Side-chain replacements in a minibinder for the protease Prp

Target sequence: MIQATISRNATGQVTAFKLTGHADSGAYGQDIVCAAVSVLAISTINGIEQVARLQPVVQSDETNGGLLIADFTKLDLANTQLQTLLESFTLGLNDVATNYGDYIRVREQTR

Starting binder sequence: MNLEDFRNALRNAGIPEPLIKSIMRVAERHQRALELDEELSEAEVRRQLSRLLEQAARLAISFFRKRMSS

The target is Prp, a ribosomal processing cysteine protease from Lactobacillaceae. Our 70-residue binder uses its second and third helices to cover a mostly helical site. There the target offers nonpolar residues such as I32, A36, V39, L40 and L85, along with polar Q50, Q81 and S88 and acidic D31 and D95.

All structures and binding effects here are computed predictions, not experimental findings. Each step makes one or more replacements in the template, meaning the best design so far, and is judged against it.

Binder S70 ends the chain and has no steady target contact. Does S70I hurt binding?

Prediction: Yes, modelled binding suffers. No reliable bound arrangement emerges, and the contacts do not explain why.

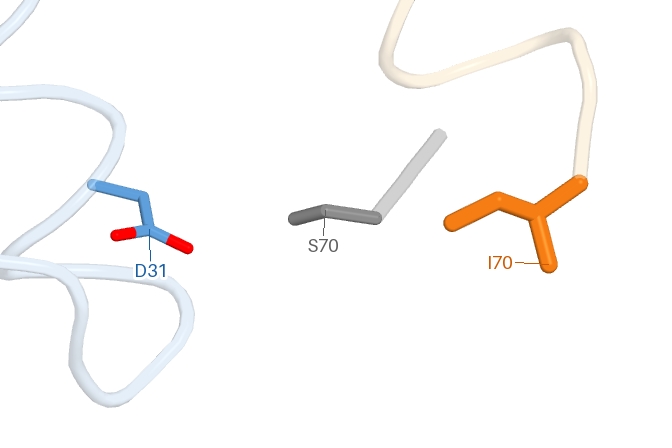
S70I and target D31, with the old side chain gray, the new one orange and target residues blue. These views use one predicted model apiece and draw its polar contacts as dashes; the description keeps to bonds found in a majority of the models.

Binder Q48, on helix 3, grazes target Q50 and R53. Does Q48R favour or disfavour binding?

Prediction: It disfavours binding, and the binder's placement becomes uncertain. Repulsion from target R53 may contribute.

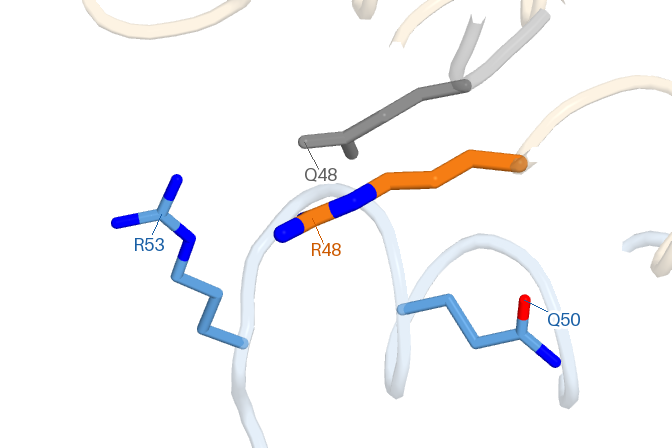
Q48R with target Q50 and R53.

Binder L34, on helix 2, rests against target V51. Does L34A strengthen the binder's hold?

Prediction: No, computed binding gets weaker, with no dependable fit. Alanine is probably too short to preserve that hydrophobic contact.

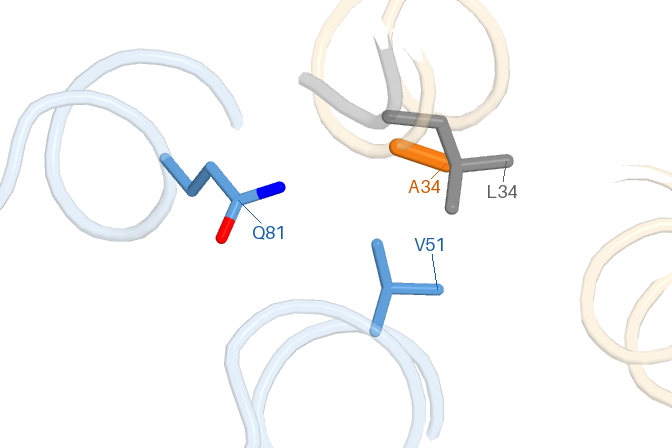
L34A with target V51 and Q81.

Binder S22, on helix 2, brushes target L40, G92, D95 and V96. Does S22D make this a weaker binder?

Prediction: Yes, a weaker binder, and one that cannot be placed reliably. Aspartate likely suits neither the nonpolar surroundings nor the negative charge of target D95.

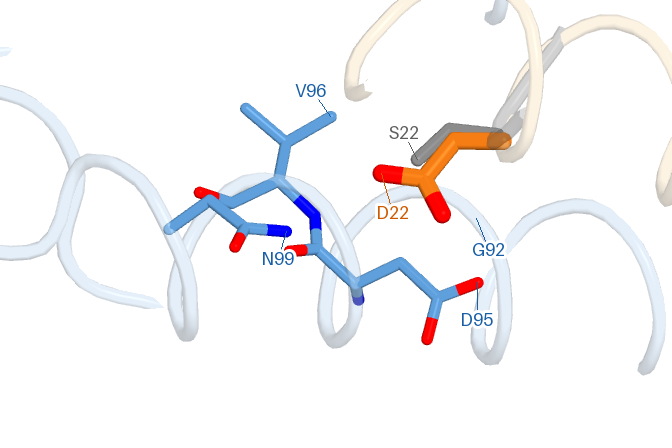
S22D with target G92, D95, V96 and N99.

Binder A33 lies against target Q81 and L85, its backbone hydrogen-bonded to Q81. Binder L36 skims target T80, Q81 and T84, while A60, on helix 3, meets target V39. Does A33L/L36N/A60F hurt binding?

Prediction: No, it is essentially neutral, and the template stays. L33 adds target T84 but loses the hydrogen bond, N36 makes no lasting contact, and F60 reaches target A36 as well as V39. Gains and losses may cancel.

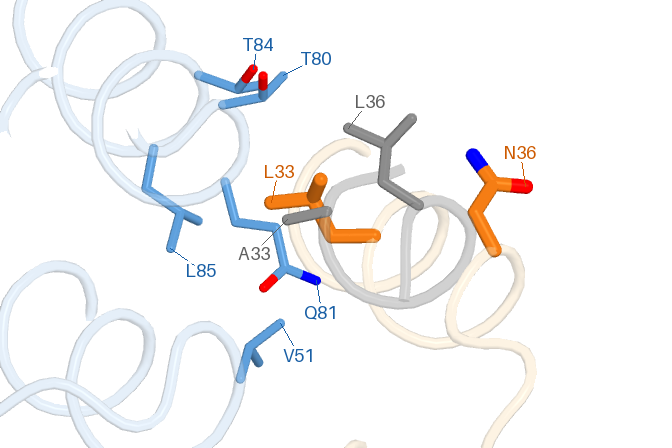
A33L/L36N with target T80, Q81, T84 and L85.

Binder P16 sits in a loop against target I32. Is P16M favourable or unfavourable for binding?

Prediction: It is unfavourable, leaving no well-defined complex. Proline's rigidity may help shape the turn into helix 2.

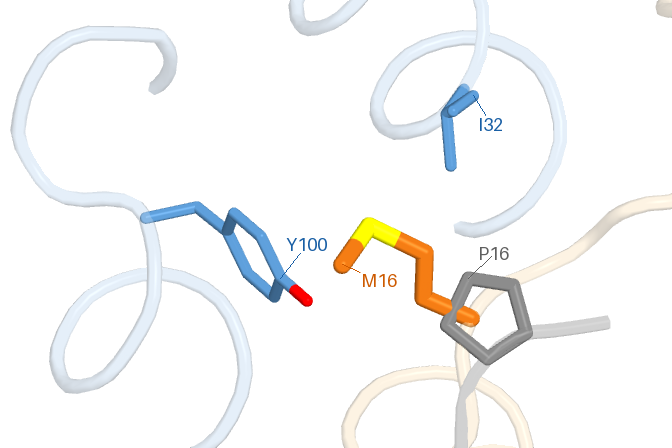
P16M with target I32 and Y100.

Binder S22 and Q48 touch the target only lightly, whereas F63, on helix 3, covers target A35, S38, V39 and I42. Does S22A/Q48R/F63K strengthen binding?

Prediction: Yes, modelled binding strengthens, and this becomes the template. A22 settles against target G92, R48 lies near the like charge of target R53, and K63 retains target A35. Since Q48R alone was unfavourable, the benefit plausibly comes from one or both of the others, but this step cannot separate them.

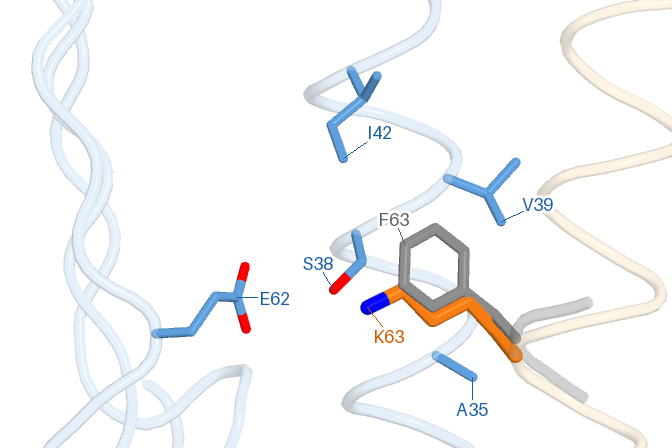
F63K with target A35, S38, V39 and I42.

Binder P18, early in helix 2, touches target N99. The binder's A33 backbone hydrogen-bonds to target Q81, and its Q55 to target Q50. Does P18Y/A33N/Q55T give a weaker binder?

Prediction: Yes, a far weaker one, with no trustworthy placement. Threonine may fall short of target Q50, though any of the three could be responsible.

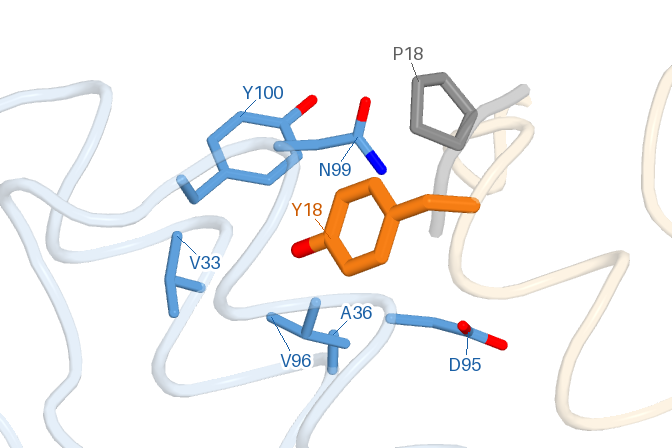
P18Y with target D95, V96, N99 and Y100.

Binder V26 contacts target L40, R48 is near target R53, and L52 leans on target N46 and Q50. Would V26E/R48W/L52I hurt binding?

Prediction: Yes, expected binding suffers badly, and the complex is poorly defined. Burying glutamate against target L40 is a plausible cause, although it is not tested alone.

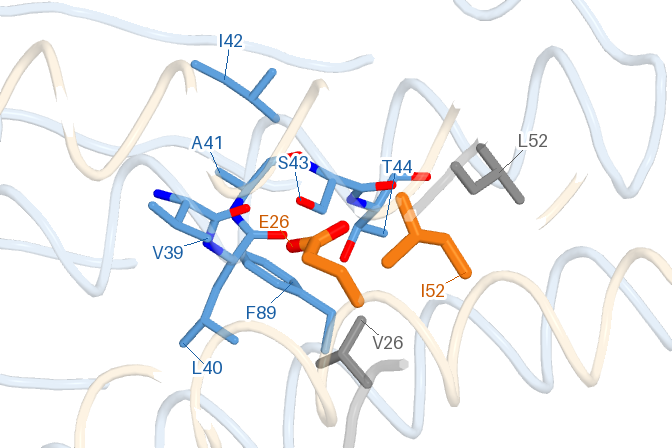
V26E/L52I with target V39, L40, I42 and S43.

Binder A60 sits against target V39. Does A60K favour or disfavour binding?

Prediction: It strongly disfavours binding, and no convincing fit appears. Phenylalanine was tolerated here in a combined step, so charge on a nonpolar surface seems a likelier problem than size.

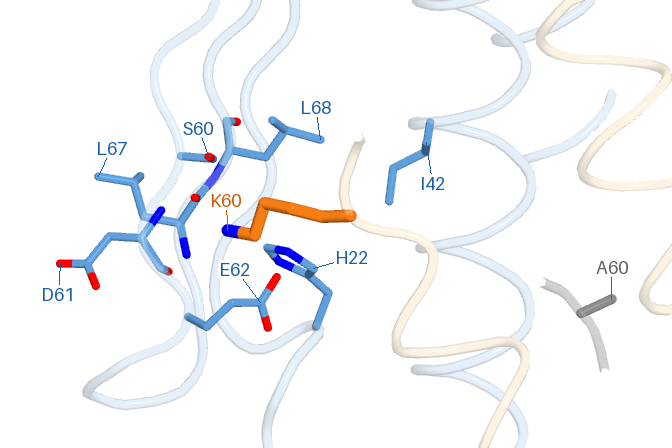
A60K with target H22, I42, D61 and E62.

Binder S70 still lacks a steady partner on the target. Does S70Q strengthen the hold?

Prediction: Yes, computed binding strengthens greatly, and Q70 joins the template. It makes no steady contact either, and binder H30 loses its contact with target L85. The contacts do not account for this gain.

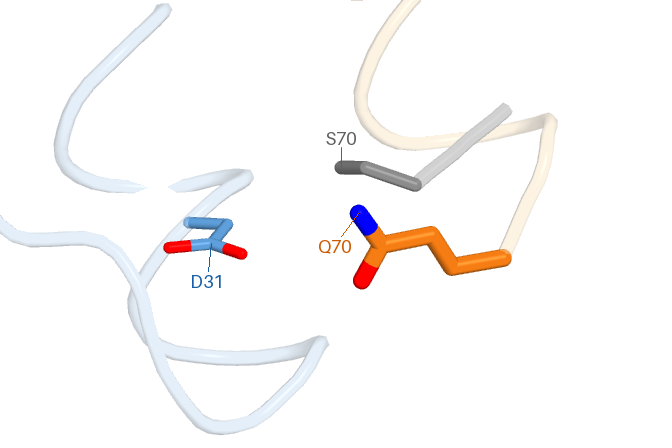
S70Q with target D31.

Binder L59, on helix 3, nestles against target V39 and I42. Does L59I make the binder weaker?

Prediction: Yes, weaker. I59 touches the same pair and binder H30 regains target L85, but binder A22 loses target L40 and binder R29 loses L85. Branching nearer the backbone may shift how the helices sit.

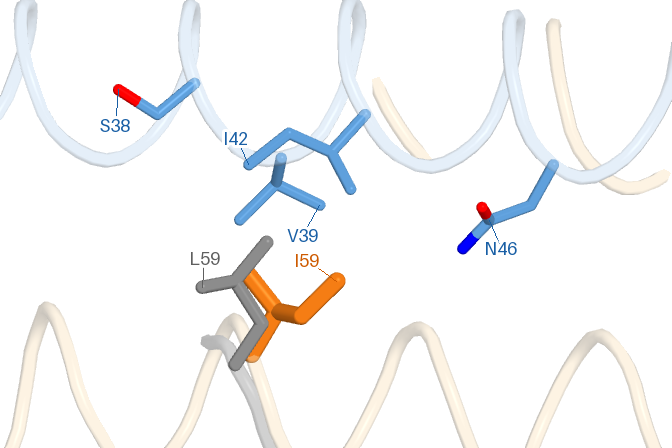
L59I with target S38, V39, I42 and N46.

Binder Q55, on helix 3, hydrogen-bonds to target Q50. Does Q55E hurt binding?

Prediction: Yes, modelled binding suffers. The hydrogen bond survives, so the cost may lie in partly shielding a new charge from water.

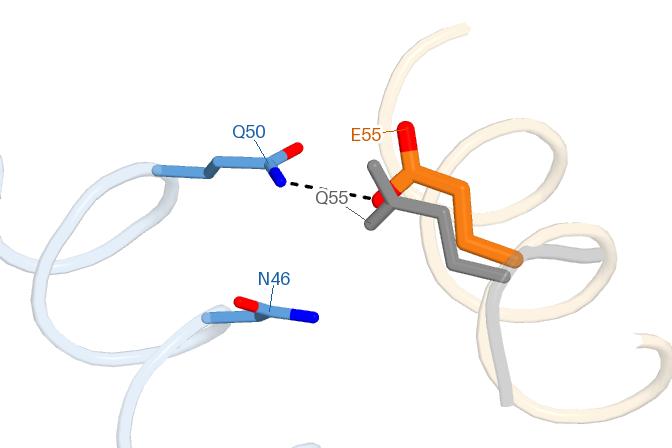
Q55E with target N46 and Q50.

Binder R29, midway along helix 2, lies across target T84, L85 and S88. Does R29G work for or against binding?

Prediction: It strongly favours binding, and G29 enters the template. Glycine hardly reaches those residues, but binder R32 now hydrogen-bonds to target S88, R25 meets target G92, and H30 meets target L85. Although binder A22 loses target L40 and L52 loses target N46, removing a bulky side chain may let the helix seat better.

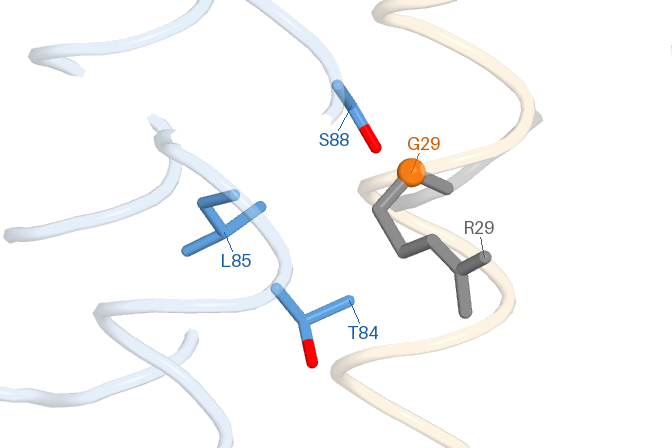
R29G with target T84, L85 and S88.

Binder A33 touches target Q81 and L85, with its backbone bonded to Q81. Does A33G tighten the hold?

Prediction: No, expected binding stays roughly where it was, so the template keeps A33. G33 preserves the hydrogen bond but gives up the packing, perhaps offset by a salt bridge gained between binder D37 and target R53.

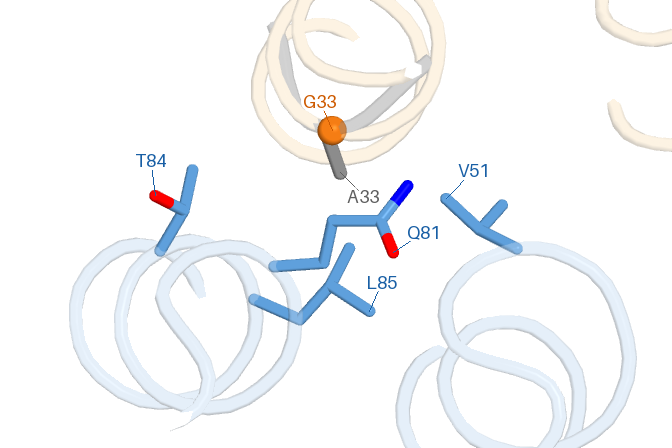
A33G with target V51, Q81, T84 and L85.

Binder R25 rests on target L91 and G92 and forms a salt bridge with D95. Binder A33 meets target Q81 and L85, and L36 meets target T80 and Q81. Does R25L/A33K/L36S make a weaker binder?

Prediction: Yes, a much weaker one. L25 keeps its packing without the salt bridge, K33 adds target T84 but loses the backbone hydrogen bond, and S36 has no steady contact. Binder K21 now pairs with target D95, apparently without making up for the combined losses.

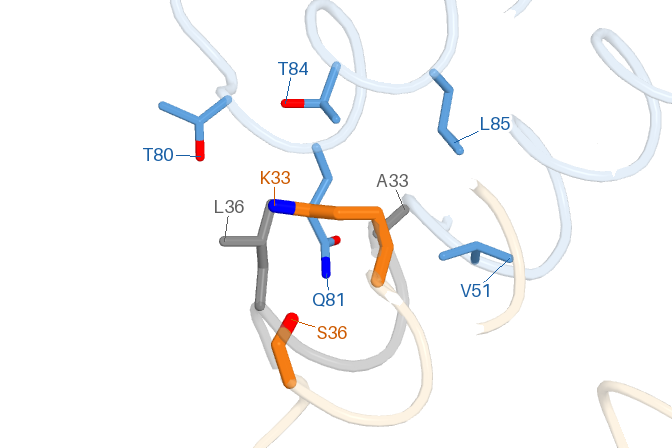
A33K/L36S with target T80, Q81, T84 and L85.

Binder G29 skims target T84, L85 and S88, A60 touches target V39, and K63 lies along target A35, S38 and V39. Does G29V/A60N/K63L hurt binding?

Prediction: Yes, computed binding suffers severely, with no reliable bound arrangement. Renewed bulk at binder position 29 or a polar group at 60 could be to blame, but no replacement is isolated.

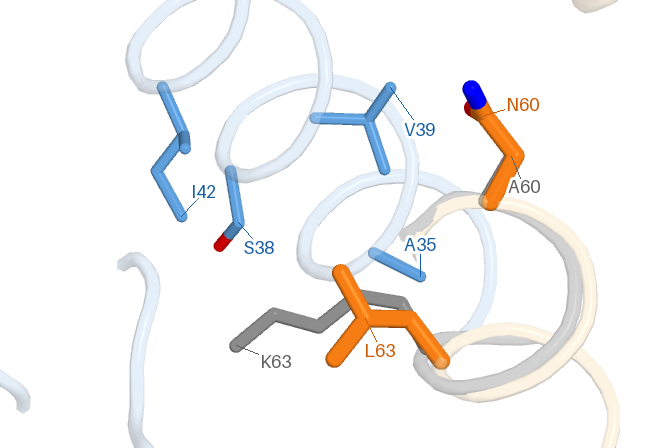
A60N/K63L with target A35, S38, V39 and I42.

The best design overall carries S22A/R29G/Q48R/F63K/S70Q. It is predicted to bind far better than the start, with a confidently modelled interface.

Final binder sequence: MNLEDFRNALRNAGIPEPLIKAIMRVAEGHQRALELDEELSEAEVRRRLSRLLEQAARLAISKFRKRMSQ

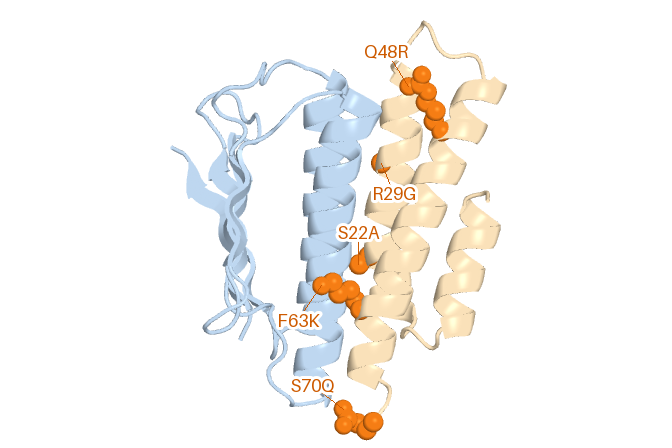
The final complex, with the target pale blue, the binder pale orange and side chains that differ from the start as orange spheres.

So what does Prp want from a binder? The predictions favour a nonpolar centre, with binder L19, I23, V26, L59, A60 and F64 covering the target helix from I32 to I42, and binder L34 reaching target V51. Around it, binder R25 and R67 pair with target D95 and D24, while binder H30, R32, Q55 and the A33 backbone supply hydrogen bonds.

They also favour small residues where helix 2 faces the target: glycine at binder position 29 and, less certainly, alanine at 22. Elsewhere on the binder, proline is preferred to methionine at 16, glutamine to glutamate at 55, and leucine to isoleucine at 59. Glutamine at 70 helps for reasons the contacts leave open, while R48 and K63 are supported only as part of a group. The predictions argue against an acid at binder position 22, lysine at 60, isoleucine at 70 and shortening L34.